# Designing a minibinder for a U-box domain-containing protein

The target is a U-box domain-containing protein from Mesangiospermae, possibly a single domain of it.

Target sequence: MEAGIVTALLEILNNKKLGMVDEALSIFLLLASHPSCRSEVGTTSFVEIIVQIIKEGTPKNKECALSVLLELGLNNNSLMVHALGFGLHEHLSDIAKTGTSRAQRKANSLIQLSRKCS

Starting minibinder sequence: SLQAQLTRIMRSLARSNRAAGNTELADALDREALRLRGVLPPDDEEDDAIDRSYQRLLAEAERRGDREGAFTAKLQLMMFRVAWKPGAILNA

Structure prediction before any mutation:
């Protein structure tokens, strides 16, 4: 996978007027789920964007962003530390209480994962 | 620029398909890159044909149990849709 593709997808993800957040997140979820592609996705700048989506996104975007972060974080303690540094814990707590049913489950999985990294 | 990044996606997809022997699809994707730059006029039939070609590649890989081929086809189909759709909006 060429390095420029991830950069292009990040630029699409950041351009909110395009309305392509769902599509870009779905691609990142597919990449995060595949072992050979996973390491190219989990950069610090990507993690910051994912945490912002978890904070401010639509309910559907939040669910997908949580899934991406969970896939990346399972085998990457450093990535989880960076996510916590961007304020992830406060948003996980809120989503665990008030999110959609799927979002609540994923937020709880991430809370459990963050405890193992500490 | 976003136009440059979308063009890069299309050219990357074209290179991957040419290496895989999907020459007709690769040529179509190179034409999409030119459309994103405004060099060629829109062609809705070719957009649909590219989408159908990827769907066929995905279905064939799934039928024969080719996990890596199915992953590649699905990834490329999703990338095509993401690159084409914003480009159409930007050039409208």

All structures and effects on binding described here are inferred by computation, and none has been observed experimentally.

## 1. Mutant p.Leu75Trp

The replacement p.Leu75Trp, in binder helix 4, is predicted to be damaging. In the starting design, Leu75 lies against target Leu30 and Leu31, whereas the mutant cannot be placed on the target with confidence. Tryptophan is also hydrophobic, but its rigid double ring may be too bulky for a site that leucine fits. The starting sequence remains the working design.

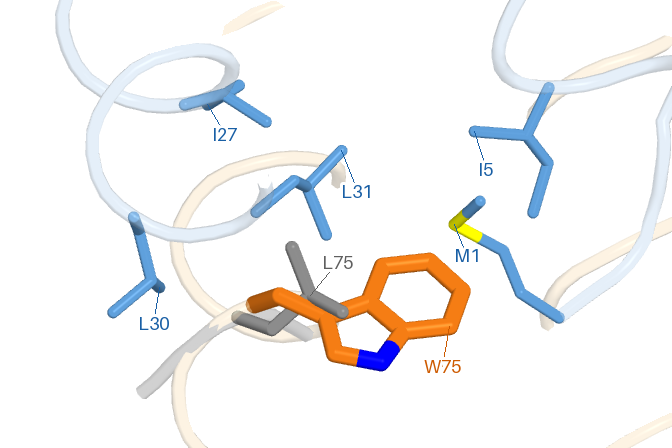
Binder p.Leu75Trp near target Leu30 and Leu31, with the old side chain in gray, the new one in orange and target residues in blue. Only one of the repeated predictions is pictured each time, with dashes for its possible hydrogen bonds; the text counts only contacts that most of the models share.

## 2. Mutant p.Ser12Asn

In helix 1, p.Ser12Asn leaves the score about level. Binder Ser12 rests against target Ile5, and asparagine is a somewhat larger polar residue. The mutant has no reliably modelled binding position, so the contacts cannot explain the tie. The working design keeps serine.

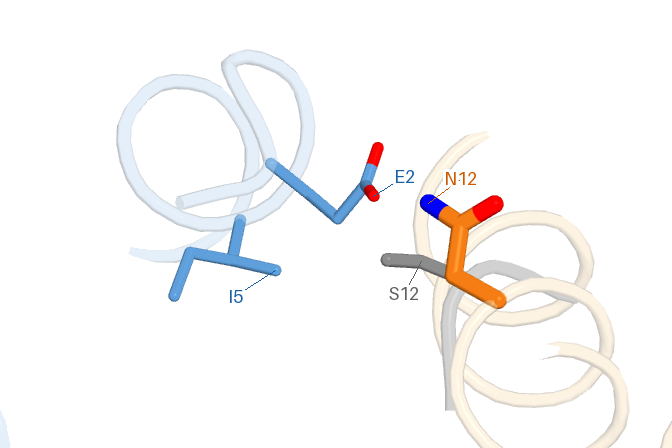
Binder p.Ser12Asn beside target Glu2 and Ile5.

## 3. Mutant p.Leu2Ile

With p.Leu2Ile, near the start of helix 1, the mutant comes out far ahead in the prediction. Binder Leu2 contacts only target Leu18, while isoleucine also reaches target Glu11 and Ile12. The two side chains are isomers, and branching closer to the backbone may fit this surface better.

Other contacts shift too. Binder Arg8 now meets target Ile5 and binder Ser12 forms a hydrogen bond with target Glu2, while binder Met79 loses its firm contact with target Ile5. The benefit may therefore involve a broader settling of the interface. This mutant becomes the working design.

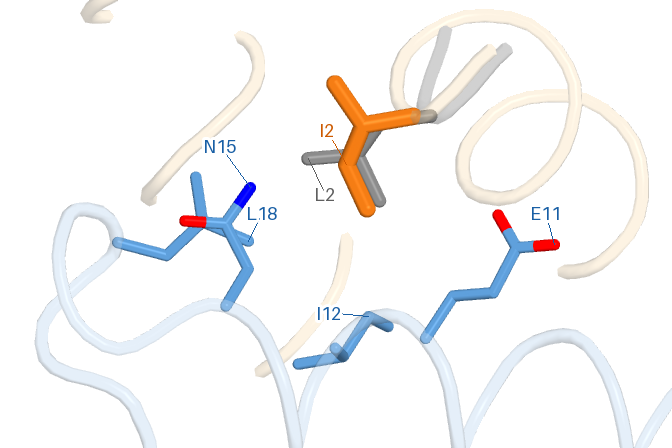
Binder p.Leu2Ile among target Glu11, Ile12, Asn15 and Leu18.

## 4. Mutant p.Phe71Ser

The helix 4 replacement p.Phe71Ser is computed to be highly unfavorable. Binder Phe71 covers target Leu30, His34 and Cys37, and with serine the modelled complex becomes uncertain. Losing the large aromatic ring probably removes packing that holds this end of the interface together. Phenylalanine stays.

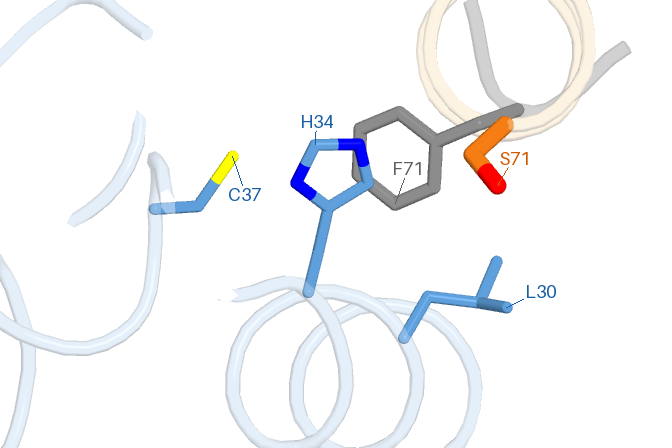
Binder p.Phe71Ser facing target Leu30, His34 and Cys37.

## 5. Mutant p.Ser16Arg

By the score, p.Ser16Arg in helix 1 is far inferior to the working design. Binder Ser16 has no consistent contact with the target, yet the mutant yields no trustworthy arrangement of the two chains. No lost contact accounts for this, although a long, charged side chain might crowd its surroundings. The replacement is dropped.

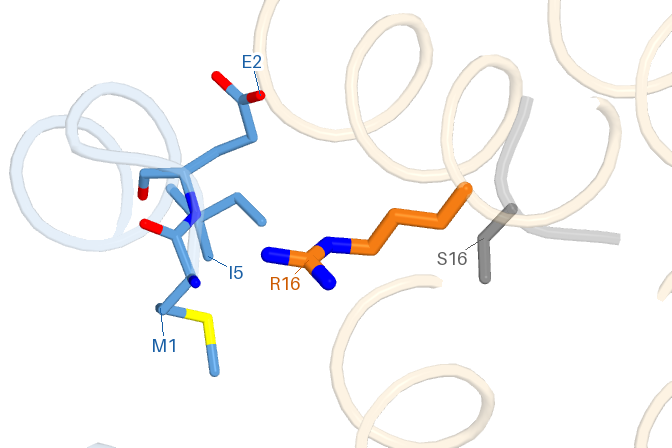
Binder p.Ser16Arg near target Met1, Glu2 and Ile5.

## 6. Mutant p.Val82Ala

Shortening a helix 4 side chain with p.Val82Ala is predicted to be severely damaging. In the working design, Val82 sits among target Ile12, Met20 and Ile27, and the alanine mutant has no dependable fit. Alanine favors helices, but its single methyl group probably leaves this hydrophobic site underfilled. Valine is retained.

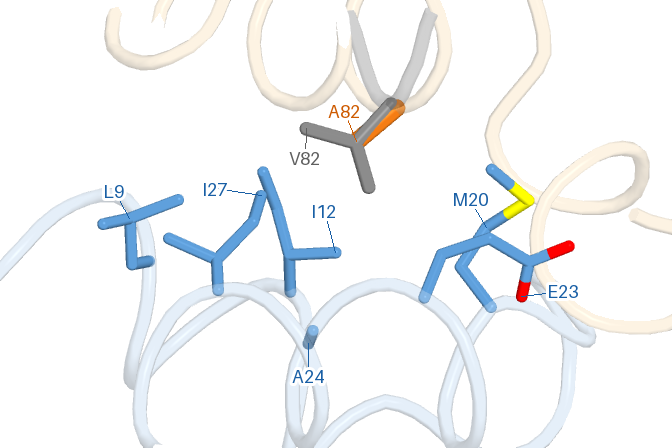
Binder p.Val82Ala, laid onto the earlier design's pose, with target Ile12, Met20 and Ile27.

## 7. Mutant p.Met78Ile

The mutant carrying p.Met78Ile in helix 4 falls far behind in the prediction. Binder Met78 lies across target Ser26 and Ile27, but where the mutant would sit is unclear. Methionine is long and flexible, and the shorter, branched isoleucine may be unable to follow the same surface. The working design is unchanged.

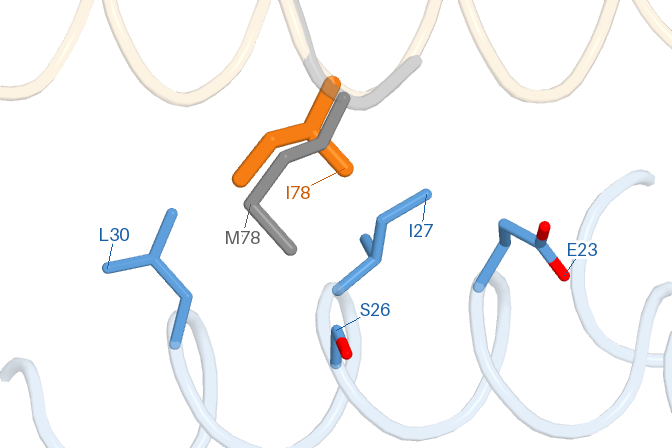
Binder p.Met78Ile opposite target Ser26 and Ile27.

## 8. Mutant p.Lys85Arg

Further along helix 4, p.Lys85Arg is computed to be highly favorable. In the working design, Lys85 leans on target Met20 but lacks the salt bridge to target Glu23 that it has in the starting design. Arginine keeps the Met20 contact and restores the bridge.

Both residues are positive, so the likely difference is geometry. Arginine reaches further, and its flat guanidinium group offers several hydrogen bond donors to a carboxylate. The working design now carries Ile2 and Arg85.

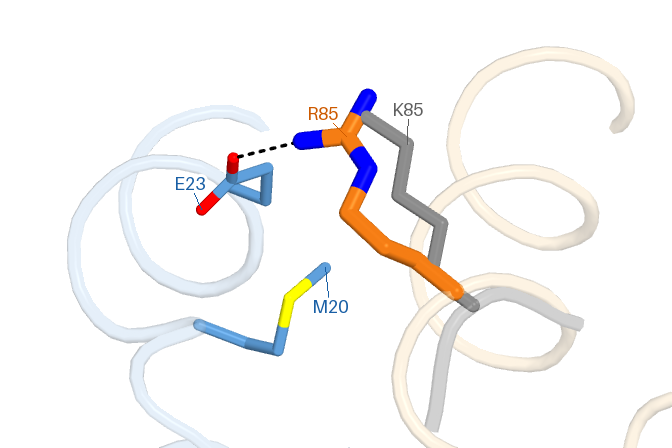
Binder p.Lys85Arg with target Met20 and Glu23.

## 9. Mutant p.Asp30Glu

In binder helix 2, p.Asp30Glu is predicted to be tolerated, with essentially no change. Neither side chain makes a lasting contact with the target. Adding one methylene while keeping the charge plausibly matters little away from the interface. The replacement is not carried forward.

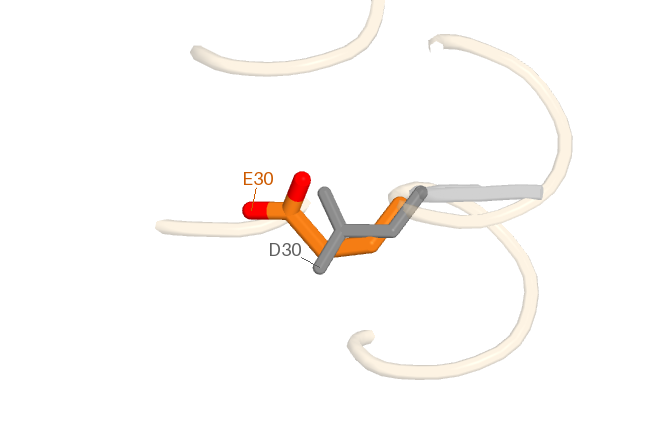
Binder p.Asp30Glu, with no target residue close enough to be drawn.

## 10. Mutant p.Ser16Arg

Made this time alongside binder Arg85, p.Ser16Arg is computed to be very unfavorable. As before, serine at this helix 1 position holds no regular target contact, and arginine leaves the placement of the binder in doubt. The contacts still give no explanation, but the repeated result shows that a position can matter without gripping the target. Ser16 remains.

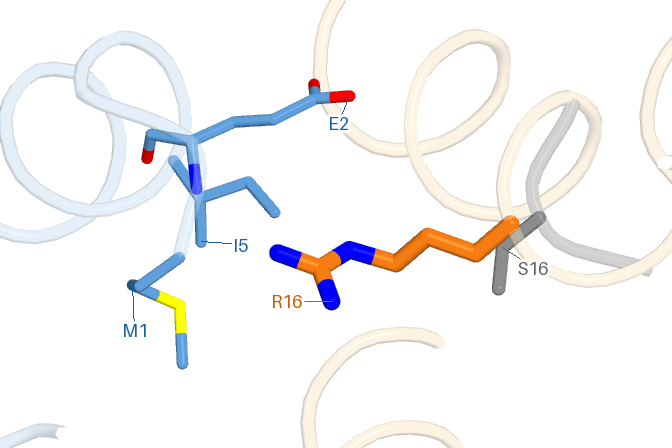
Binder p.Ser16Arg shown with target Met1, Glu2 and Ile5.

## 11. Mutant p.Met79Trp

Enlarging a helix 4 side chain with p.Met79Trp gives a mutant that is much inferior by the score. Binder Met79 only grazes target Ile5 and Ile27, and tryptophan produces no well-defined complex. Light contact need not mean spare room: the rigid indole may clash where methionine can bend away. The working design keeps Met79.

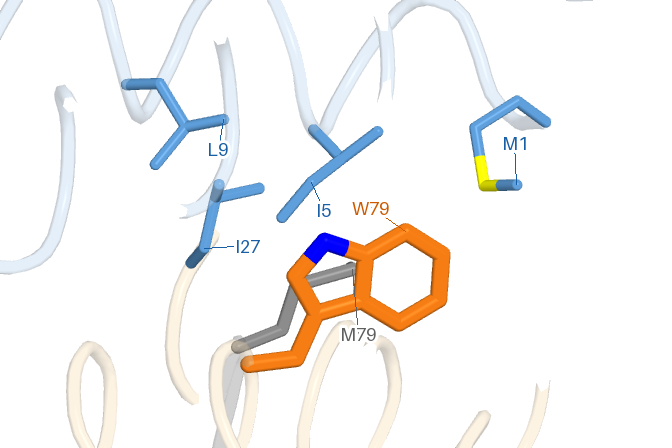
Binder p.Met79Trp near target Ile5, Leu9 and Ile27.

## 12. Mutant p.Phe71Ala

The prediction puts p.Phe71Ala far behind the working design. With alanine replacing the helix 4 ring that covers target Leu30, His34 and Cys37, no convincing binding mode emerges. Alanine is nonpolar, so the earlier serine result is unlikely to reflect polarity alone, and the missing ring is the likelier cause of both. Phe71 is kept.

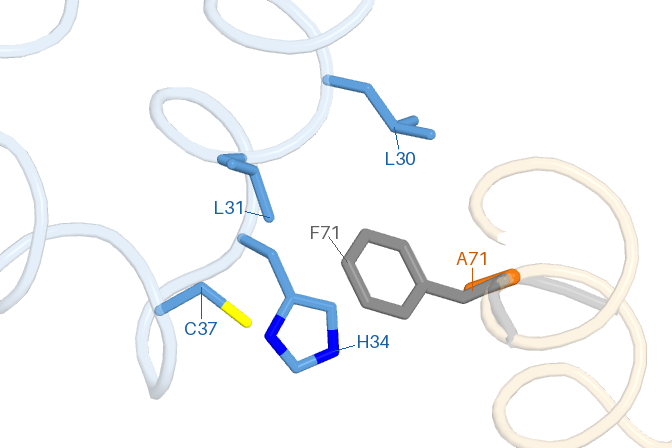
Binder p.Phe71Ala, superimposed on the earlier design's pose, facing target Leu30, His34 and Cys37.

## 13. Mutant p.Gln5Met

Back in helix 1, p.Gln5Met is predicted to be strongly damaging. Binder Gln5 fits against target Ala8 and Glu11 and forms a hydrogen bond with the glutamate, whereas the mutant's orientation is unresolved. Methionine has a similar length but no amide, which suggests that polar pairing matters here. Glutamine stays in the working design.

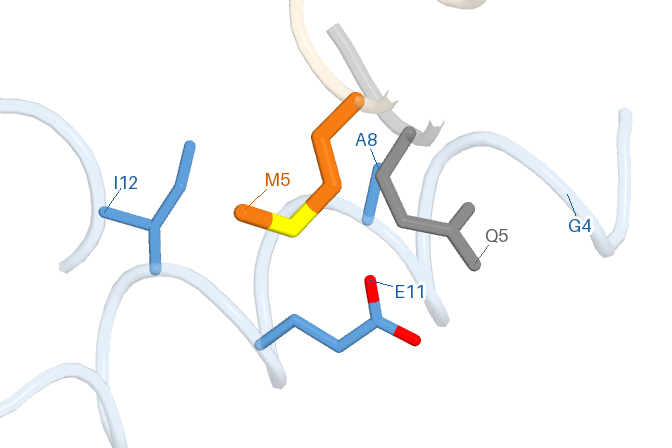
Binder p.Gln5Met next to target Ala8 and Glu11.

## 14. Mutant p.Phe71Leu

The replacement p.Phe71Leu proves far inferior by the score. Helix 4 keeps a sizeable hydrophobic residue in place of the one contacting target Leu30, His34 and Cys37, yet the complex cannot be modelled reliably. Together with serine and alanine, this suggests that the patch needs the breadth or flat aromatic face of phenylalanine. The mutant is set aside.

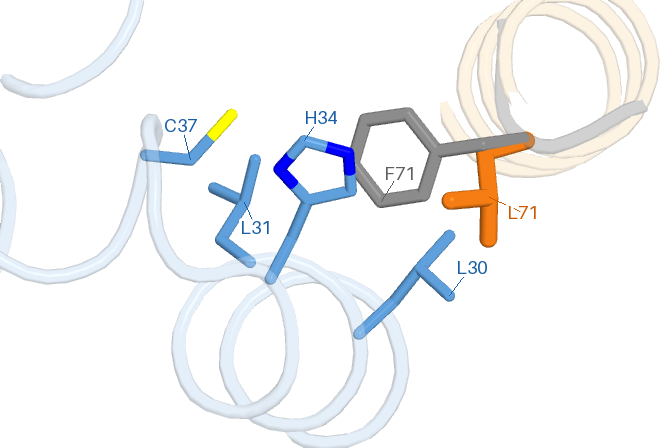
Binder p.Phe71Leu, overlaid on the earlier design's pose, with target Leu30, His34 and Cys37.

## 15. Mutant p.Pro86Phe

Late in helix 4, p.Pro86Phe is predicted to be advantageous. Proline and phenylalanine both contact target Leu18 and Met20, but the aromatic ring offers those nonpolar residues more surface. Removing proline also restores a backbone NH, which may help the helix.

Elsewhere, binder Gln5 gains packing with target Thr7, and binder Ile9 and Leu75 with target Ile5. Packing is lost between binder Ile2 and target Leu18, binder Gln5 and target Glu11, and binder Leu6 and target Ile12. The gain may thus partly reflect a repositioned binder. Phe86 joins Ile2 and Arg85 in the working design.

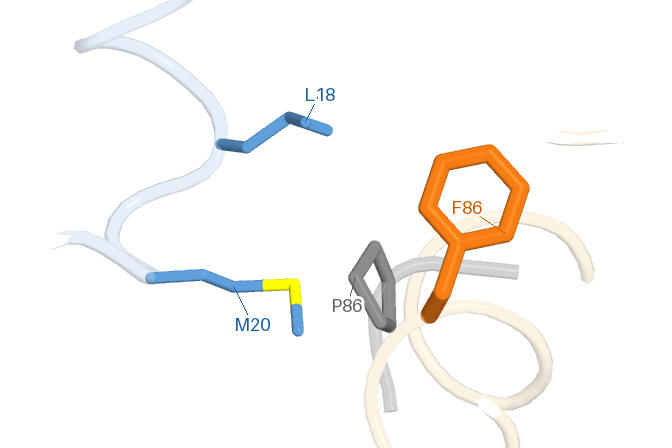
Binder p.Pro86Phe against target Leu18 and Met20.

## 16. Mutant p.Glu68Asn

The helix 4 replacement p.Glu68Asn is computed to be roughly neutral. Binder Glu68 forms a hydrogen bond with target His34, which the shorter, uncharged asparagine merely brushes. That bond apparently contributes little, perhaps because water competes for such polar groups. The working design retains glutamate.

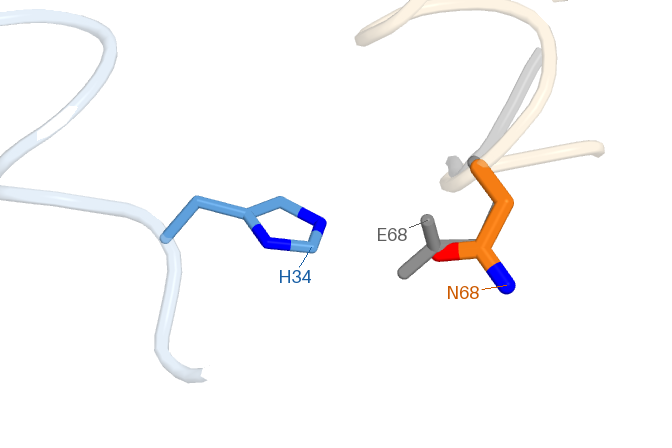
Binder p.Glu68Asn beside target His34.

## 17. Mutant p.Phe71Ser

Applied to the design containing Arg85 and Phe86, p.Phe71Ser comes out far behind in the prediction. Binder Phe71 still spans target Leu30, His34 and Cys37, and serine again leaves the binder without a credible position. The improvements further along helix 4 do not appear to compensate for the missing ring. The working design stands.

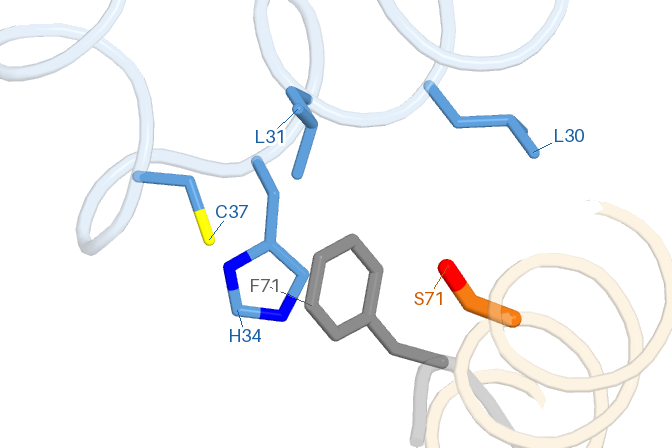
Binder p.Phe71Ser with target Leu30, Leu31, His34 and Cys37.

## The resulting design

The best design combines p.Leu2Ile, p.Lys85Arg and p.Pro86Phe. It is far superior to the starting design by the score, and its interface is predicted with confidence.

Final sequence: SIQAQLTRIMRSLARSNRAAGNTELADALDREALRLRGVLPPDDEEDDAIDRSYQRLLAEAERRGDREGAFTAKLQLMMFRVAWRFGAILNA

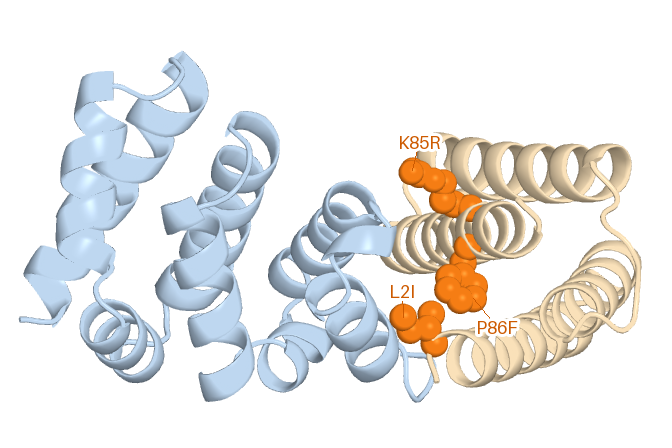
The whole final complex, with the target in pale blue, the binder in pale orange and the side chains that differ from the start as orange spheres.

## What this target wants from a binder

The predictions favor a closely fitted, mostly hydrophobic face on binder helix 4. They call for phenylalanine at position 71 over target Leu30, His34 and Cys37, leucine at 75 against target Ile5, Leu30 and Leu31, and flexible methionines at 78 and 79 around target Ile27. Near target Met20, they prefer valine to alanine at binder position 82 and phenylalanine to proline at 86, which also covers target Leu18.

Helix 1 supplies the other part of the interface, with binder Ile2 favored against target Glu11 and Ile12. The polar pairings that appear most useful are binder Gln5 with target Glu11 and binder Arg85 with target Glu23. In the final model, Arg85 also forms a hydrogen bond with the backbone of target Gly19. The replacements tried at binder positions 12, 30 and 68 make little computed difference.

The predictions argue against serine, alanine or leucine at binder position 71, alanine at 82, tryptophan at 75 or 79, isoleucine at 78, methionine at 5 and arginine at 16. Overall, they favor side chains whose shape and polarity match each patch of the target, since hydrophobicity or bulk alone is not enough.